# Nanobody recognition of a bacterial UPF0235 protein

The site on the bacterial UPF0235 protein DMD54_11460 poses a mixed chemical problem. Its loops and helices present leucine, isoleucine and proline side chains alongside arginines and exposed peptide backbone. A binder has to cover the nonpolar surface while leaving polar groups with partners, whether protein or water.

Target sequence: MSHPLGPPHGPGGLTARLVLHVVPRAATTAVAGRHGDAIKIRIAAPPVDGAANDELVRFLAQRLGIPRSAIRITAGESARRKTVSIGGIATAAAIRLLEGV

Starting nanobody: QVQLVESGGGVVQPGRSLRLSCAASGFISGIGFMGWYRQAPGKQRELVASILVRYDITNYADSVKGRFTISRDNSKNTMYLQMNSLKPEDTAVYYCATFMRLGGSEFDYWGQGTQVTVSS

Here is the predicted structure of the unmutated complex.
Amino acid sequence: MSHPLGPPHGPGGLTARLVLHVVPRAATTAVAGRHGDAIKIRIAAPPVDGAANDELVRFLAQRLGIPRSAIRITAGESARRKTVSIGGIATAAAIRLLEGV
Amino acid sequence: QVQLVESGGGVVQPGRSLRLSCAASGFISGIGFMGWYRQAPGKQRELVASILVRYDITNYADSVKGRFTISRDNSKNTMYLQMNSLKPEDTAVYYCATFMRLGGSEFDYWGQGTQVTVSS
């Protein structure tokens, strides 16, 4: 029987929190520097019906080596500026992996 | 399928150490994430330590950082949790878990758990 791997809630859990700026309709999904205090991510998906959010989660999971079920958009689901919670990784490590190559 | 078996739990006094083992068998070549979770009575299950296999990066919850060390021995297909300076708040059932991605699908596998009790 499988158990969910989703991030633990509240303090004391191992969870990264990222602020992102999402730019949809890109040719490829990639990190594209910063937009203010947010990490800018170009998304190869249209900004309709959650397609861009689904591609964002897929990209983060692939880039970080973290299950998609551990990634949750916690704010800005319909906005370009989004807050994302990622279980299983520290914030500093997540930022380093996203901004490094 | 992956089978996980934890061992090494027990009853210990505060300040002592335990080493948990998680032996993996079955089809293990695609594992990308390994973790130790714990669940105390009446609490939600929490992730306390992880290995991101692709990068060989370990991460720790603040509550255990500096006291616990996650590691693995690929020749034995075994993951470990070394728990030093144990405290009563570390009392919980400890679970090892792995994640793999096959054919676009994600799969998670869990051990049955091993009890750790820290009391005087």

All structures and binding effects here are computed, and none has been measured experimentally.

Initially, the nanobody's CDR2 loop lies against target residues 62–66, 88–90 and L97. Its CDR3 meets target L5, P67 and R68, with CDR1 and the framework completing the interface. Each variant is built on the running best and compared with it, and all substitutions are in the nanobody.

## CDR2 and the target loop around G88

The first variant combines S to D at position 50 with L to A at position 52, and is predicted to destabilize the complex severely. In the starting CDR2, S50 hydrogen-bonds to the backbone of target G88, while L52 rests against target I66 and I89. The variant cannot be placed reliably on the target. Burying a carboxylate and removing nonpolar surface could each be costly, but their effects cannot be separated.

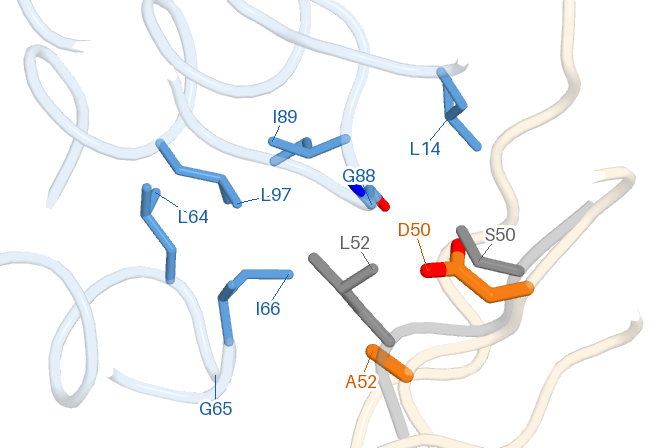
S to D at position 50 and L to A at position 52, overlaid on the earlier pose near target I66, G88 and I89, with old side chains gray, new ones orange and target residues blue. Each close-up shows one of several predicted models, with close polar atoms joined by dashes; a bond that most other predictions lack is treated as absent in the text.

Changing L to N at position 52 and S to Y at position 105 is expected to hurt. N52 trades nonpolar packing for hydrogen bonds to the backbone of target L64 and G65. In CDR3, S105 only grazes target R68, and Y105 finds no lasting partner. The nanobody shifts, gaining framework contacts with target P7 and P8 but losing the S50 hydrogen bond and some packing on target L14 and I89. The gains apparently fail to repay those losses.

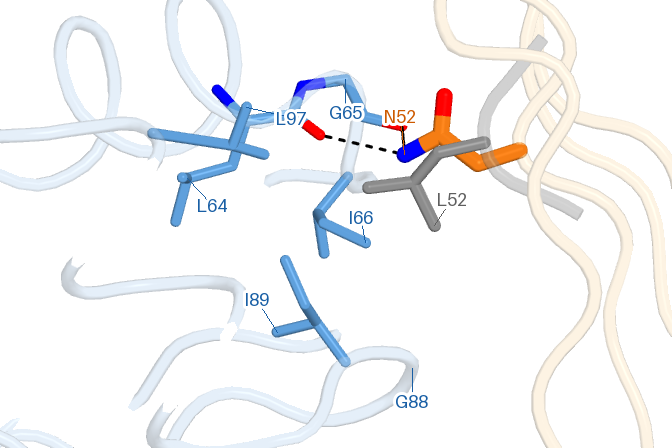
L to N at position 52, with target L64, G65, I66 and I89.

With S to Y at position 50 and F to M at position 99, the prediction is a large destabilization. F99, in CDR3, originally lies against target L5 and P67, and no dependable arrangement emerges for the variant. Tyrosine may crowd the space beside target G88, or methionine may replace the flat ring poorly. The starting design remains the running best.

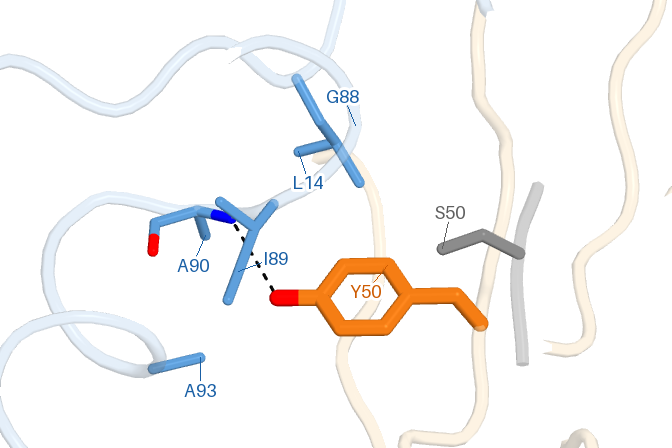
S to Y at position 50, with target L14, G88, I89 and A90.

## CDR3 and CDR1 near target L5 and I66

Substituting D to M at position 108 is predicted to stabilize the complex, and this variant becomes the running best. Both CDR3 side chains contact target L5, but methionine plausibly suits a leucine better, offering nonpolar surface with no charge to desolvate. Nearby, nanobody R101 gains a hydrogen bond to the backbone of target I66 and F99 reaches target G65, although nanobody F33, L52 and Y55 give up some packing.

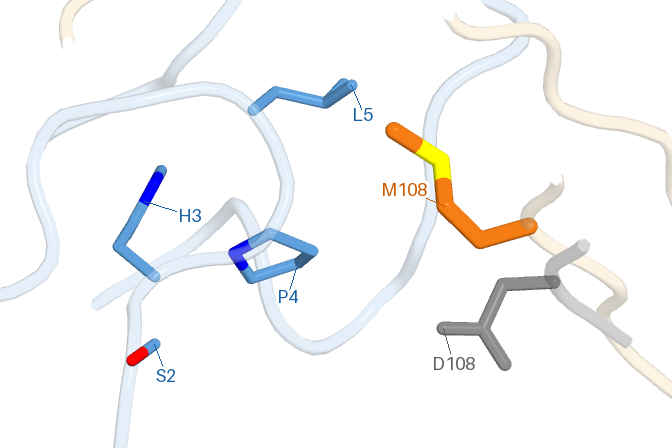
D to M at position 108, with target S2, H3, P4 and L5.

R to Y at position 101 is expected to hurt. This CDR3 arginine sits near the like charge of target R68, yet it also leans on target A61 and bonds to the I66 backbone. Tyrosine merely brushes I66, and nanobody M108 moves from target L5 to P7. Some CDR2 packing returns, but arginine's reach and hydrogen bonding seem to outweigh any repulsion, and R101 stays.

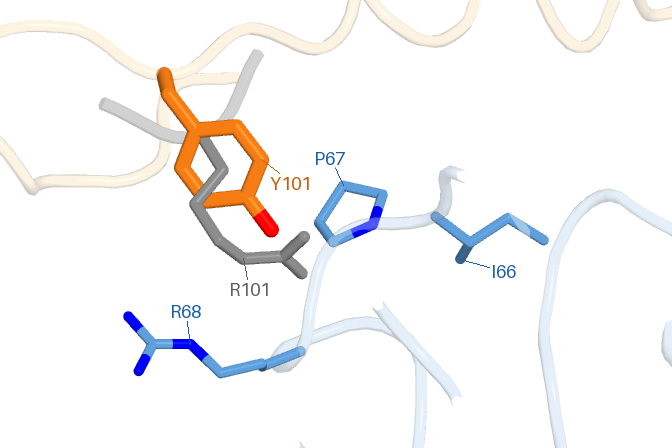
R to Y at position 101 near target I66, P67 and R68, with the earlier nanobody overlaid on the new pose.

Pairing F to V at position 33 with I to H at position 57 is predicted to destabilize the complex greatly. In the running best, F33 of CDR1 touches target L5 and G88, and I57 of CDR2 touches target L97. The variant's placement is too uncertain to assign contacts. A shorter side chain at one site and a more polar one at the other may both erode hydrophobic packing.

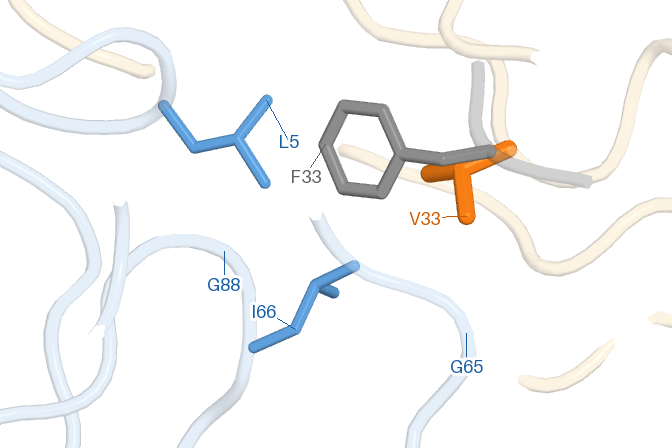
F to V at position 33, overlaid on the earlier pose near target L5, I66 and G88.

Exchanging M to P at position 108 leaves predicted stability about the same, so methionine is retained. Proline also meets target L5, while nanobody L52 regains target I66 and the backbone of nanobody G104 bonds to target R68. That such different shapes perform alike suggests that nonpolar character matters more here than exact fit.

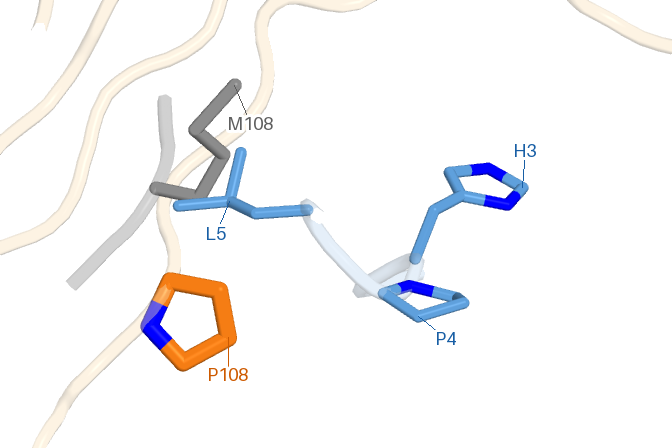
M to P at position 108, with target H3, P4 and L5.

## CDR1 and CDR2 around target G65 and I89

Together, G to Q at position 32 and L to I at position 52 are expected to help, and both join M108 in the running best. Q32 in CDR1 only skims target G65, as glycine does. Where L52 packs against target I89, I52 makes glancing contact with target L64, I66, G88 and I89, and nanobody F99 loses target G65. These contacts do not explain the gain, and neither substitution can be credited alone.

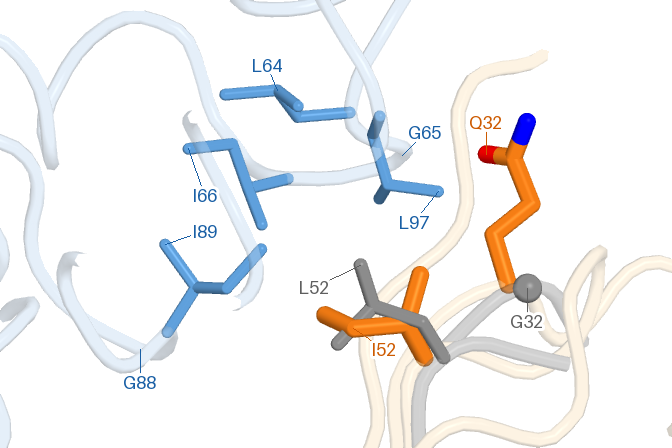
G to Q at position 32 and L to I at position 52, with target L64, G65, I66, G88 and I89.

S to F at position 50, combined with N to D at position 59, is expected to hurt badly. F50 packs against target L14 and I89 but cannot form serine's hydrogen bond. N59 covers those same target residues and bonds to the backbone of target A90, whereas D59 scarcely reaches A90. The nanobody shifts, and its F33 and R101 lose packing. Added bulk seems a poor exchange for backbone recognition, though the new charge may also contribute.

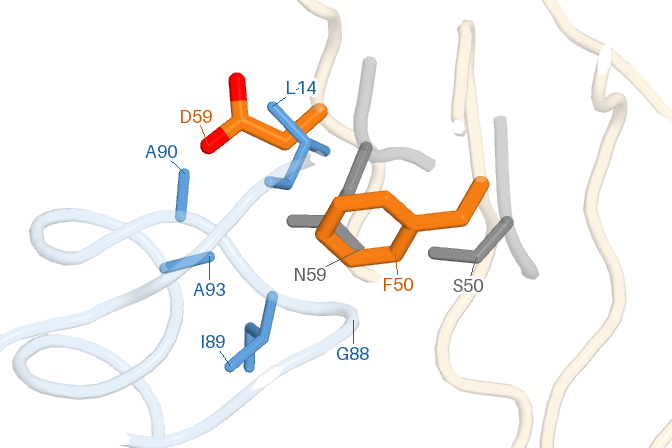
S to F at position 50 and N to D at position 59, with target L14, G88, I89 and A90.

For T to S at position 58, essentially no change in stability is predicted, and threonine stays. Neither CDR2 residue holds a contact with the target, which probably explains the indifference. Nanobody R54 gains a hydrogen bond to the backbone of target Q62 without evident benefit.

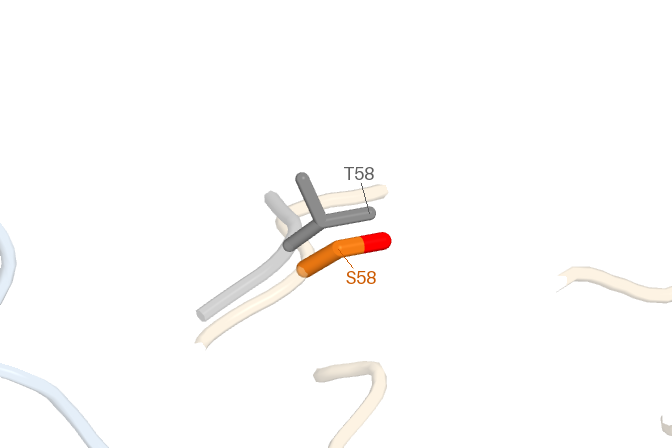
T to S at position 58, with no target residue near enough to show.

The variant with Q to A at position 32 and I to L at position 52 is predicted to destabilize the complex. A32 skims target G65 much as glutamine does, L52 again packs against target I89, and nanobody R54 bonds to the target Q62 backbone. The contacts again offer no explanation. The result supports keeping Q32 and I52 without revealing which matters more.

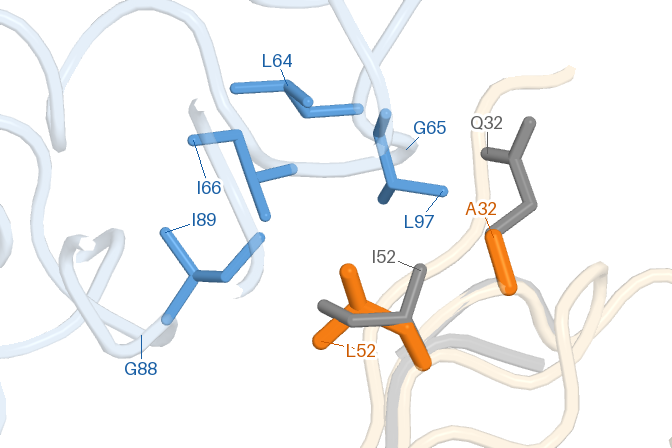
Q to A at position 32 and I to L at position 52, with target G65, I66 and I89.

## The target segment from A61 to R68

E to V at position 106 is predicted to destabilize the complex sharply. In CDR3, E106 lies along target P67 and R68 and hydrogen-bonds to the R68 backbone. With valine, no trustworthy binding geometry is found. Its short, branched side chain presumably lacks both the reach and the hydrogen-bond acceptor this position needs.

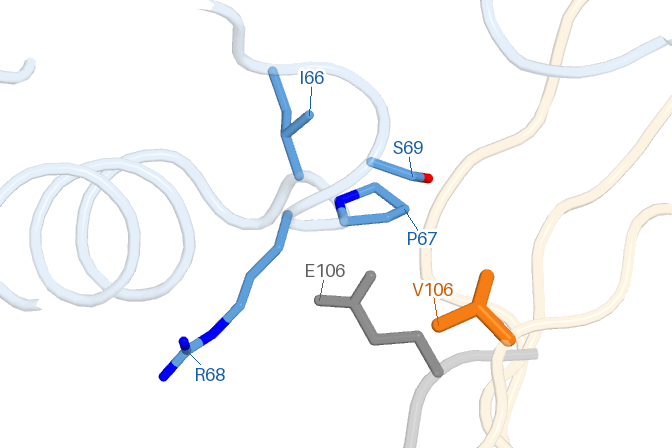
E to V at position 106, with target I66, P67, R68 and S69.

Introducing F to Y at position 99 and R to Y at position 101 is expected to hurt. F99 covers target I66 and P67, while Y99 keeps only P67. R101 contacts target A61 and hydrogen-bonds to target Q62 and the I66 backbone, but Y101 has no persistent contact. Nanobody F33 and I52 gain packing as E106 loses target P67. Removing arginine could account for the decline, as it hurts alone, so the effect of Y99 remains unclear.

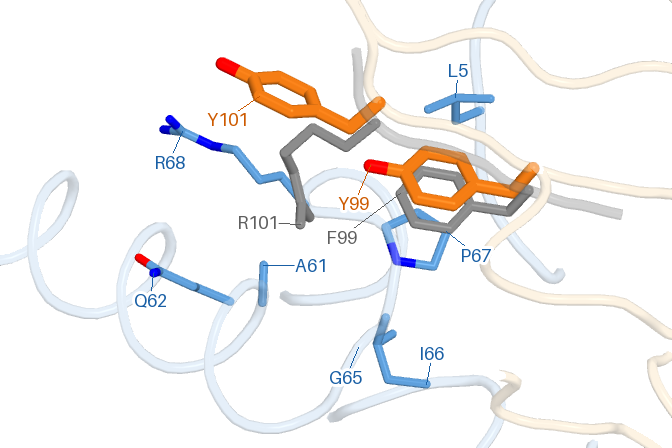
F to Y at position 99 and R to Y at position 101, with target A61, Q62, I66 and P67.

G to R at position 103 is expected neither to help nor to hurt appreciably, leaving the running best unchanged. Neither residue engages the target steadily, so this part of CDR3 probably leaves the added charge in solvent.

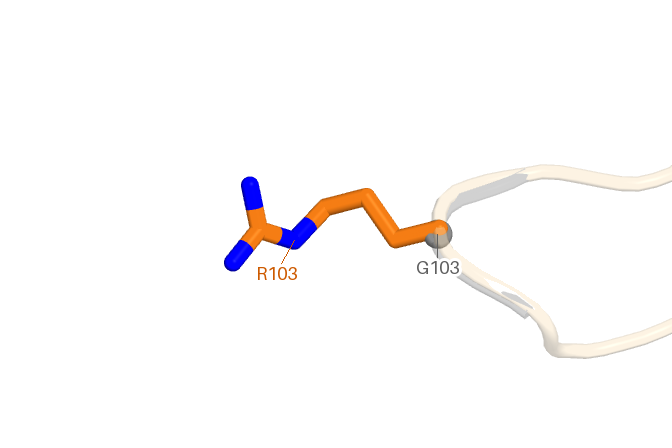
G to R at position 103, with no target residue close enough to draw.

Changing E to Q at position 106 is expected to hurt greatly. Glutamine preserves the packing and backbone hydrogen bond with target R68 but loses P67, and nanobody R101 disengages from target A61, Q62 and I66. New contacts from nanobody Y37, I52 and R54 do not compensate. Since valine and glutamine both remove a negative charge, the carboxylate may serve to balance target R68 and nanobody R101. It forms a salt bridge with R68 in the starting model, although not in the running best.

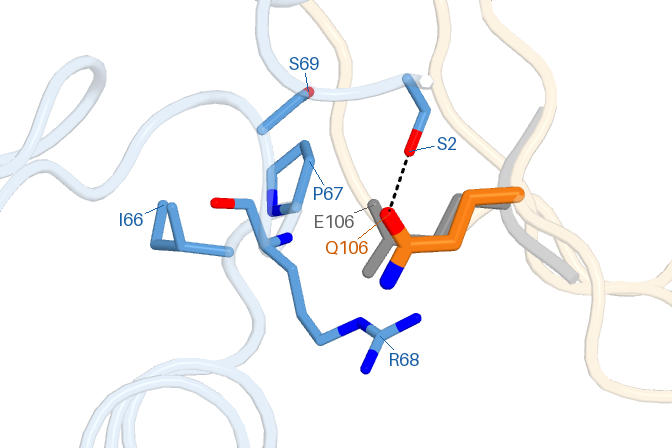
E to Q at position 106, with target I66, P67, R68 and S69.

F to I at position 33 together with R to W at position 54 is predicted to destabilize the complex strongly. F33 rests on target I66 and G88, whereas R54 in CDR2 only lightly touches target Q62 and R63. The variant has no reliable placement. Loss of the F33 ring is a plausible cause, but the bulky tryptophan cannot be excluded.

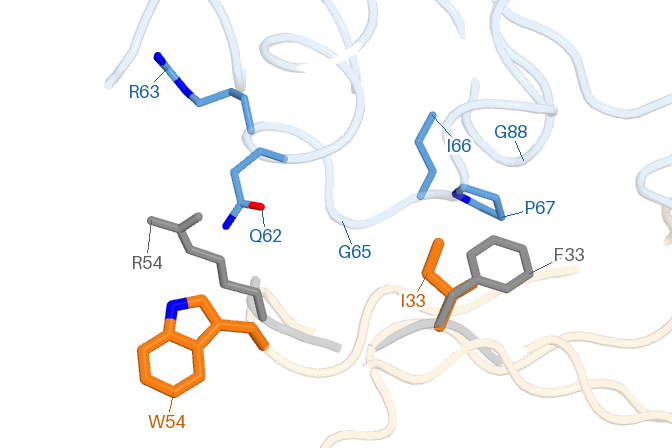
F to I at position 33 and R to W at position 54, overlaid on the earlier pose near target Q62, R63, I66 and G88.

## The interface as a whole

The best design carries G to Q at position 32, L to I at position 52 and D to M at position 108. Its interface is modeled with confidence, and its complex is predicted to be far more stable than the starting one.

Final nanobody: QVQLVESGGGVVQPGRSLRLSCAASGFISGIQFMGWYRQAPGKQRELVASIIVRYDITNYADSVKGRFTISRDNSKNTMYLQMNSLKPEDTAVYYCATFMRLGGSEFMYWGQGTQVTVSS

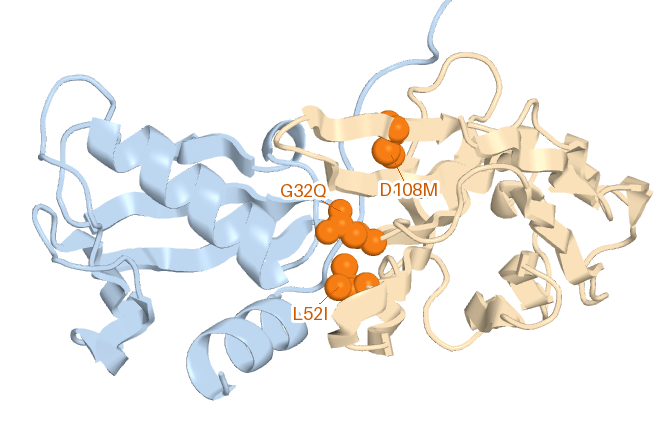
The final complex, with the target pale blue, the nanobody pale orange and its substituted side chains Q32, I52 and M108 as orange spheres.

The predictions favor a binder that combines nonpolar packing with hydrogen bonds to the target's backbone. Aromatic F33 and F99 cover target I66, P67 and G88, while nanobody L47 meets target L14, and Y55 and I57 meet target L97. Nanobody S50, Y55, N59, R101 and E106 bond to the backbone of target G88, R63, A90, I66 and R68, respectively.

Single substitutions give the clearest preferences: glutamate at 106, arginine rather than tyrosine at 101, and a nonpolar residue rather than aspartate at 108. Q32 and I52 are favored as a pair, and positions 58 and 103 tolerate the changes tried. Above all, the predictions argue against neutralizing E106. Less conclusively, because those substitutions come in pairs, they discourage bulk or charge at 50, a small or polar residue at 52, and the loss of F33 or N59.